Q: How does a binder grip a mostly helical surface where glutamates and aspartates, which are costly to strip of water, lie among small residues such as alanine and serine? That is the problem at this site on a bacterial aminopyrimidine aminohydrolase, and the binder is a nanobody.

Target: MKWSDEAWKAIEPVYTKIKELPFIKELMDGTLDNNKFIFYIRQDALYLADYGKVLTAIASKLSKPDHIEAFIHFAGESVEVEKALHESFLGALDKKIKVSASSSCLLYTSYLMKQLANSPIEVALAAVLPCFWIYKEIGDYILANQTKENNPYQSWIDTYGGEGFTESVKTAISICDEIAETCTPDQRSAMTEAFIMCSKMEWMFWDSAYKQEQWQI

Starting nanobody: EVQLLESGGGLVQPGGSLRLSCAASGFFFSLSRMSWVRQAPGKGPEWVSGIYYNGSYTYYARSVKGRFTISRDNSKNTLYLQMNSLRAEDTAVYYCARIFAFSLVEIFLDNKSYRGQGTLVTVSS

This is the structural model for those sequences.
Amino acid sequence: MKWSDEAWKAIEPVYTKIKELPFIKELMDGTLDNNKFIFYIRQDALYLADYGKVLTAIASKLSKPDHIEAFIHFAGESVEVEKALHESFLGALDKKIKVSASSSCLLYTSYLMKQLANSPIEVALAAVLPCFWIYKEIGDYILANQTKENNPYQSWIDTYGGEGFTESVKTAISICDEIAETCTPDQRSAMTEAFIMCSKMEWMFWDSAYKQEQWQI
Amino acid sequence: EVQLLESGGGLVQPGGSLRLSCAASGFFFSLSRMSWVRQAPGKGPEWVSGIYYNGSYTYYARSVKGRFTISRDNSKNTLYLQMNSLRAEDTAVYYCARIFAFSLVEIFLDNKSYRGQGTLVTVSS
Repeated sequence: MKWSDEAWKAIEPVYTKIKELPFIKELMDGTLDNNKFIFYIRQDALYLADYGKVLTAIASKLSKPDHIEAFIHFAGESVEVEKALHESFLGALDKKIKVSASSSCLLYTSYLMKQLANSPIEVALAAVLPCFWIYKEIGDYILANQTKENNPYQSWIDTYGGEGFTESVKTAISICDEIAETCTPDQRSAMTEAFIMCSKMEWMFWDSAYKQEQWQI
Repeated sequence: EVQLLESGGGLVQPGGSLRLSCAASGFFFSLSRMSWVRQAPGKGPEWVSGIYYNGSYTYYARSVKGRFTISRDNSKNTLYLQMNSLRAEDTAVYYCARIFAFSLVEIFLDNKSYRGQGTLVTVSS
């Protein structure tokens, strides 16, 4: 049995809770408040800045040229998203309005960086996988179940639910499974634990955006 | 500096064909996902087609699937769109674009740094 089959089975209860999130439901039916979506996009940009660094570090630790090339590609896309958001802001006025990471965003990126610092490469790979896999599954779910024509969020949905994201997700899963084949049972268990944790972080990221989470202090 | 230069647009009758090209420079083209986006007069941008960085996977909007073919030549840093069975509703300015995986379509709509100047395709009898 592939590691990825066991890993997905382990997070099925988390994935069910993700599908139940009001952010996801309202994104699907097109009723999500635009301020909540903008909050999400701003936090996603902060996340991707750090995520790109994590992907870059992973690429440097991989052995096979095809694996390295794939992660260089993934890291490059993360960096380009941050640059695109920066270039789309108007002038110096927007630079005075500093957007800081929510506690949910900071926890997620800090956990990923902890795995890079303290854990073997296979655990770091498992930690970055939910951002690929859960996004693909949610996008596909929304496409299969949406009923609203002219959904204002359709371009987000099509990014993840369409065929375009599929190859990236398949590649990331395949790399994790290939490396897991040479792992001990304890190493595979550590991979699964990181995958579960980051799947919960995805839930928290969307919940935080819906609530427009602020620091309590 | 990233540069994307589209060519190959023109006037064509319904049912006809055109082939668009995009010359790319200023970035690692062979490591970048690429797309075609179009904008009809008076309408918002519409994503048309995309291709994975190594060419191993291509994907299409429903409105063009089966009629359009995206391809790339990484040795020439060039992206292509073969458009067959053209219809009046395909009339638009076509843009070569860099697409990024994480909610990039909305960012692209507002950021001309990630698209070229475009090439006009007119489908008219």

A: Comparing each variant with the reference, the best design so far, offers clues. All structures and binding outcomes here come from computation, with no experimental measurement behind them. Numbering runs sequentially along each chain and follows no antibody scheme.

Q: What does Phe102Ser + Ile107Tyr do in the nanobody's CDR3?

A: Phe102 only grazes the target, around Val81 and Phe165, while Ile107 rests on target Ala84. The variant is predicted to bind more tightly and becomes the reference. Ser102 makes no lasting contact, but Tyr107 reaches both Ala84 and Glu87. The pose shifts: binder Tyr52 and Ser103 gain hydrogen bonds, and binder Arg98 loses its salt bridge to Glu80. The tyrosine's longer reach may help, though neither substitution is tested alone.

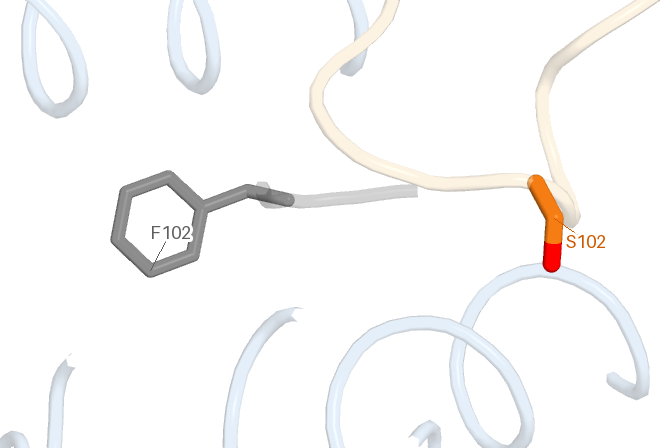
Phe102Ser, with the old binder laid onto the new pose, has the old side chain in gray and the new in orange; target residues, blue elsewhere, are too distant to appear. In every panel, a dashed line is a polar contact in that particular model; the text follows the consensus of the predictions, so the two can differ.

Q: How about Tyr57Arg + Ser103Glu + Leu104Asn?

A: Tyr57 lies against target Glu163 and Glu167. Ser103 hydrogen-bonds to Ser155 and Thr159 and touches Asp158, while Leu104 makes only glancing contact. Predicted affinity decreases sharply, and no reliable pose emerges. A glutamate beside target Asp158 could be repelled, but the other substitutions may matter as much.

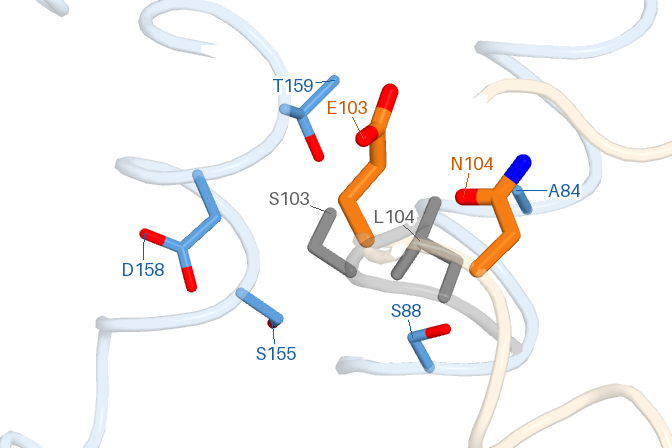
Ser103Glu + Leu104Asn is overlaid on the earlier pose near target Ala84, Ser88, Ser155, Asp158 and Thr159.

Q: And Tyr52Phe + Arg98Leu?

A: Tyr52, in CDR2, sits against target His73, Glu167 and Ser168, with a hydrogen bond to that serine. Arg98 scarcely reaches Glu80. The calculation strongly disfavors the pair and cannot place the binder with confidence. Losing the tyrosine hydroxyl is a plausible cause, although Arg98 might also support the shape of CDR3.

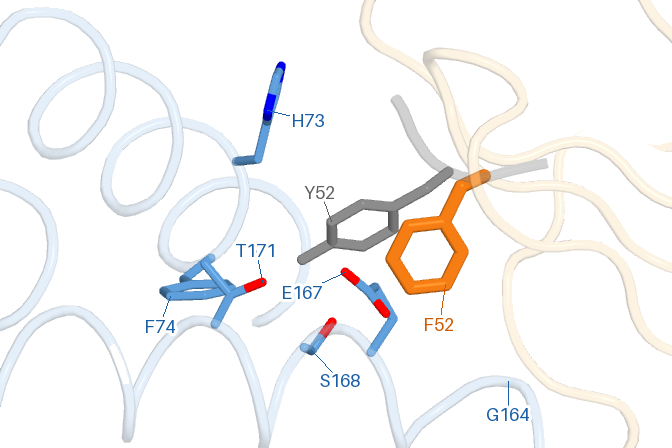
Tyr52Phe is shown among target His73, Glu167 and Ser168.

Q: What happens with Tyr59Phe + Tyr107Phe?

A: Tyr59, in CDR2, covers the target loop at Glu163 and Gly164, and Tyr107 meets Ala84 and Glu87. This variant is predicted to bind far more weakly, with no dependable pose. Only the hydroxyls are removed, which suggests that at least one of these rings needs a polar tip beside the glutamates.

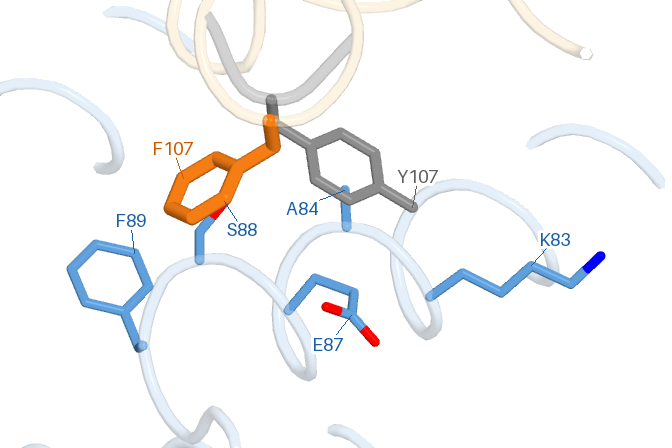
Tyr107Phe is overlaid on the earlier pose beside target Lys83, Ala84 and Glu87.

Q: What of Ser56Thr + Tyr59Leu, both in CDR2?

A: Ser56 brushes target Glu167, while Tyr59 spans Glu163 and Gly164. Predicted affinity decreases. Thr56 stays marginal, and Leu59 keeps Glu163 but loses Gly164. Binder Tyr52 and Tyr114 also lose some packing, although the Arg98 salt bridge returns. Leucine probably covers the target loop less well than tyrosine does.

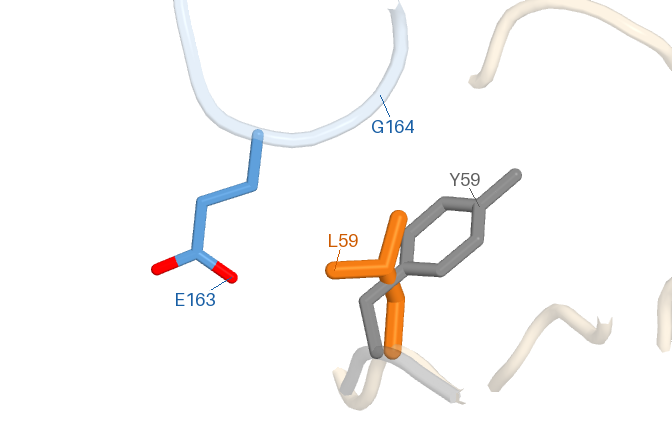
Tyr59Leu appears with target Glu163 and Gly164.

Q: How does Leu31Trp + Tyr52Lys + Tyr59Glu fare?

A: Leu31, in CDR1, touches target Glu69 and hydrogen-bonds through its backbone to His73. The tyrosines cover His73 and the patch from Glu163 to Ser168. The combination is heavily disfavored by the calculation, and its pose is uncertain. Replacing both rings with charged chains, including an acid near Glu163, may be responsible, as may the bulk of tryptophan.

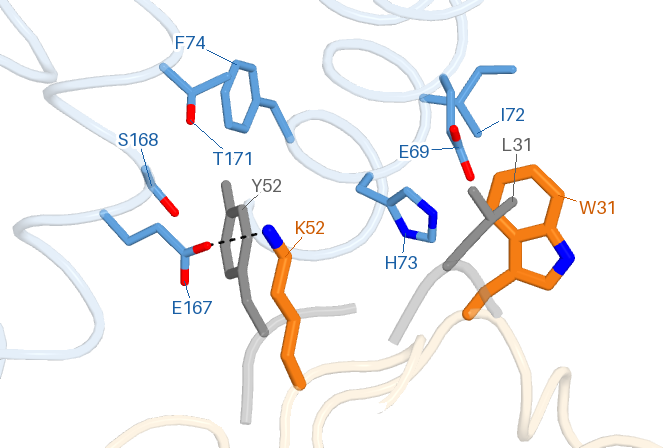
Leu31Trp + Tyr52Lys is shown with target Glu69, Ile72, His73, Glu167 and Ser168.

Q: What about Arg33Asp + Ile99Val + Ser103Gly?

A: Arg33, in CDR1, forms a salt bridge with target Glu77 and hydrogen-bonds to Ser168 and the Gly164 backbone. Ile99 has no stable target contact, and Ser103 bonds to Ser155 and Thr159. Predicted affinity increases, making this the reference. Asp33 hydrogen-bonds to His73 but sits near the like charge of Glu77. Val99 remains off the interface, and Gly103 only skims it. Binder Phe108 replaces Phe100 against Ala84, and Leu31 loses its backbone bond. With so many polar interactions given up, the contacts do not explain the gain.

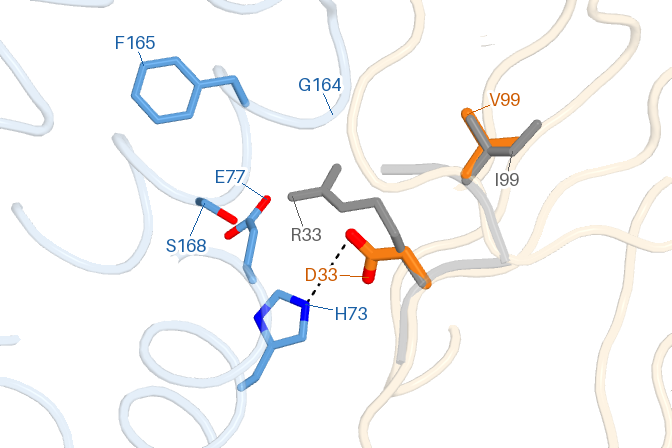
Arg33Asp + Ile99Val appears with target His73, Glu77, Gly164, Phe165 and Ser168.

Q: And Tyr52Lys + Tyr59Lys?

A: Tyr52 still engages target His73, Glu167 and Ser168, and Tyr59 still lies over Glu163 and Gly164. The variant is predicted to bind much more weakly. The pose moves, both lysines make only faint contact, and binder Asp33 loses its bond to His73. Opposite charge apparently cannot replace the fit of these tyrosines, even on an acidic surface.

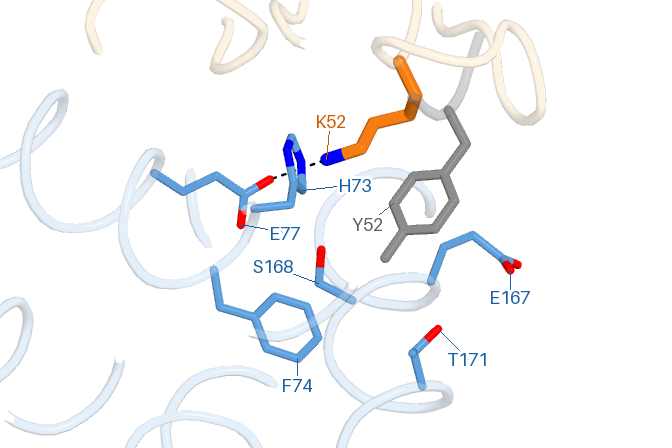
Tyr52Lys is drawn near target His73, Glu77, Glu167 and Ser168.

Q: What follows from Leu31Ile + Tyr52Ser?

A: Leu31 leans on target Glu69, and Tyr52 bridges His73 and the helix carrying Ser168. Here predicted affinity decreases steeply. Ile31 recovers the backbone bond to His73, but Ser52 has no persistent contact. A hydroxyl on so short a side chain probably cannot span the gap that tyrosine fills.

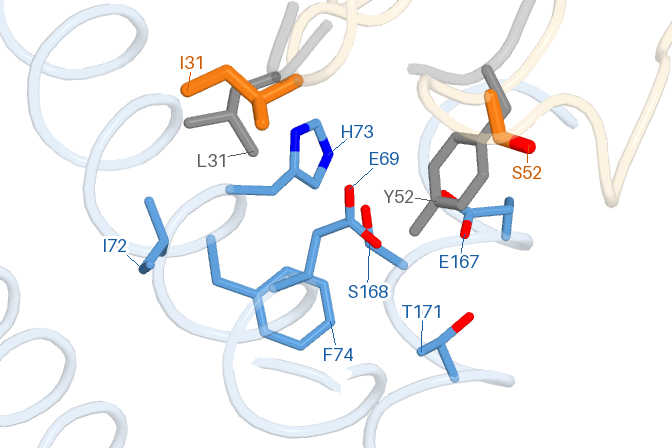
Leu31Ile + Tyr52Ser is shown beside target Glu69, His73, Glu167 and Ser168.

Q: How does Asp33Ser + Ser102Phe compare?

A: Asp33 bonds to target His73 while lying close to Glu77, and Ser102 just reaches Asp158. The calculation favors this variant, which becomes the reference. Ser33 touches His73 and Glu77 only lightly, and Phe102 settles on Gly164. Binder Leu31 regains its backbone bond to His73, Tyr53 bonds to the backbone of target Ala70, and Leu104 meets target Ser88. Relief of charge repulsion and added packing may both contribute. The return of Phe102 also cautions against crediting its earlier removal.

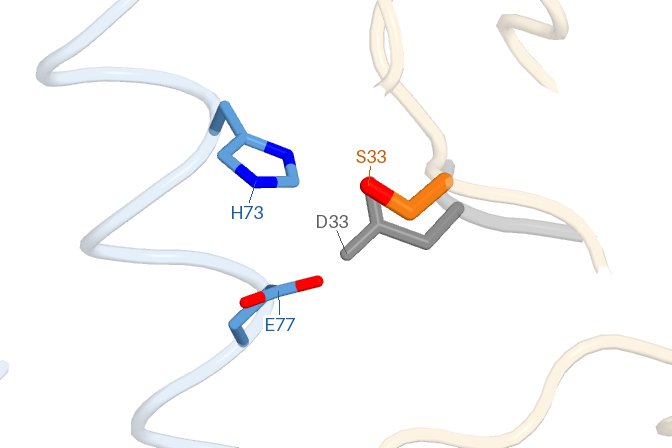
Asp33Ser appears next to target His73 and Glu77.

Q: What does Ser32Gly + Tyr52Trp + Tyr107Asn give?

A: Ser32, in CDR1, grazes target His73. Tyr52 holds its place by Ser168, and Tyr107 now hydrogen-bonds to Glu87 as well as covering Ala84. The variant is predicted to bind far more weakly and has no trustworthy pose. Tryptophan may fit poorly and miss the Ser168 bond, asparagine may be too short, and glycine may loosen the loop.

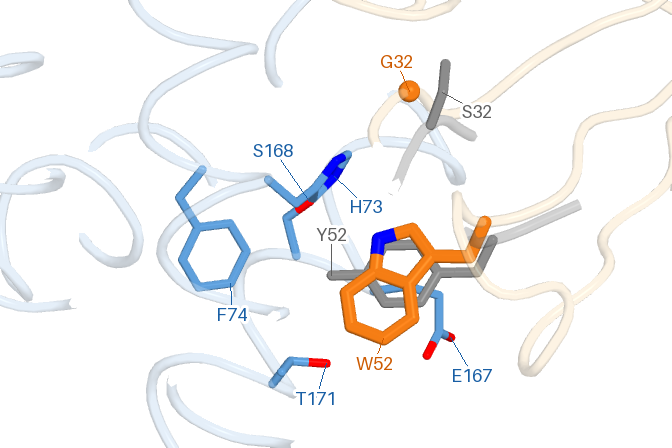
Ser32Gly + Tyr52Trp is drawn with target His73, Phe74, Glu167 and Ser168.

Q: And Tyr59Asn + Tyr114Arg?

A: Tyr59 rests on target Glu163 and Gly164, while Tyr114, in CDR3, lies against Glu80 and hydrogen-bonds to it. There is a large decrease in predicted affinity, and the placement is unresolved. Arginine could in principle pair with Glu80, but any such benefit seems outweighed by the loss of one or both tyrosines.

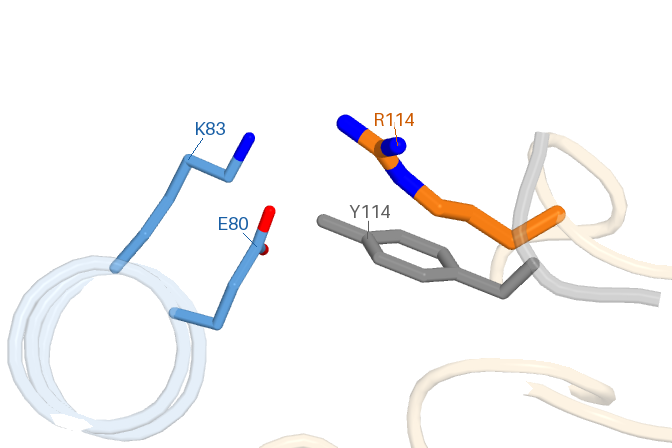
Tyr114Arg is overlaid on the earlier pose by target Glu80 and Lys83.

Q: What about Leu31His + Gly103Gln?

A: Leu31 contacts target Glu69 and His73, and Gly103 skims Ser155, Asp158 and Thr159. The pair is strongly disfavored by the calculation, which yields no reliable contacts. Glutamine might crowd that helix or restrict CDR3, or histidine might suit position 31 poorly.

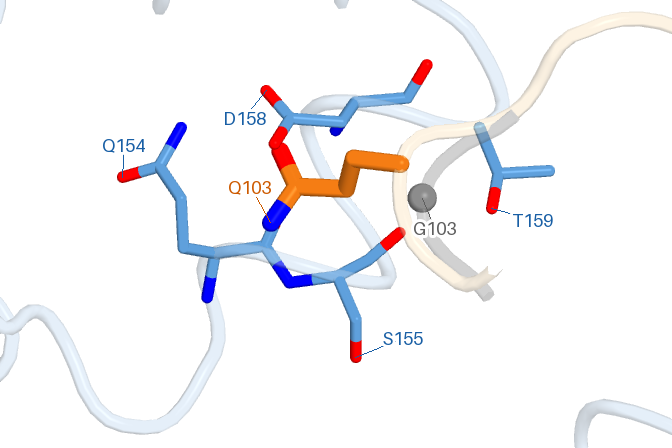
Gly103Gln is overlaid on the earlier pose near target Gln154, Ser155, Asp158 and Thr159.

Q: How does Tyr53Gln + Tyr107His turn out?

A: Tyr53, in CDR2, lies across target Glu69, Ala70 and His73 and bonds to the Ala70 backbone. Tyr107 engages Ala84 and Glu87. Predicted affinity decreases greatly, leaving the pose in doubt. Both replacements can form hydrogen bonds, so the missing feature may be tyrosine's reach and broad face.

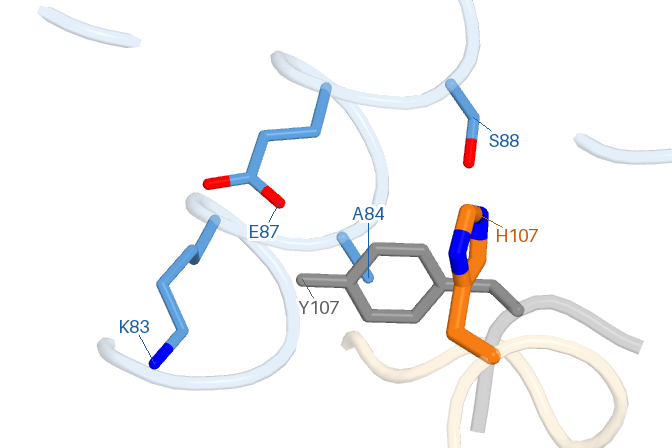
Tyr107His is overlaid on the earlier pose with target Lys83, Ala84, Glu87 and Ser88.

Q: Which design ranks highest overall?

A: The reference reached through Asp33Ser + Ser102Phe. It differs from the start by Arg33Ser + Ile99Val + Ser103Gly + Ile107Tyr, is predicted to bind far more tightly, and has a confidently modelled interface.

Its sequence: EVQLLESGGGLVQPGGSLRLSCAASGFFFSLSSMSWVRQAPGKGPEWVSGIYYNGSYTYYARSVKGRFTISRDNSKNTLYLQMNSLRAEDTAVYYCARVFAFGLVEYFLDNKSYRGQGTLVTVSS

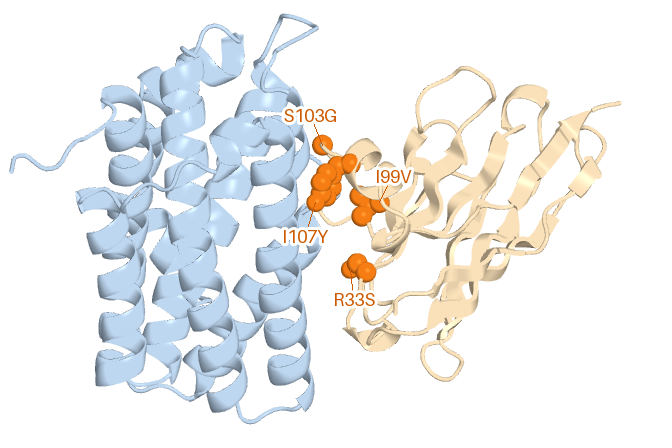
The whole final complex has the target in pale blue and the binder in pale orange, with side chains that differ from the start as orange spheres.

Q: What, then, does this target want from a binder?

A: The predictions favor tyrosines, which can cover small residues while offering a hydroxyl to polar neighbors. In CDR2, Tyr52 meets target His73, Glu167 and Ser168, Tyr53 covers Ala70, Tyr57 touches Glu167, and Tyr59 covers Glu163 and Gly164. In CDR3, Tyr107 and Tyr114 bond to target Glu87 and Glu80. Binder Leu31, Phe100, Phe102, Leu104 and Phe108 add nonpolar packing, and small, uncharged residues are well accommodated at binder positions 33 and 103.

Because the substitutions come in groups, each position's preference remains an inference. Still, the calculation disfavors every variant that replaces an interface tyrosine, even with another aromatic residue. The predictions favor keeping both ring and hydroxyl, and argue against trading them for lysine or arginine simply because the target is acidic.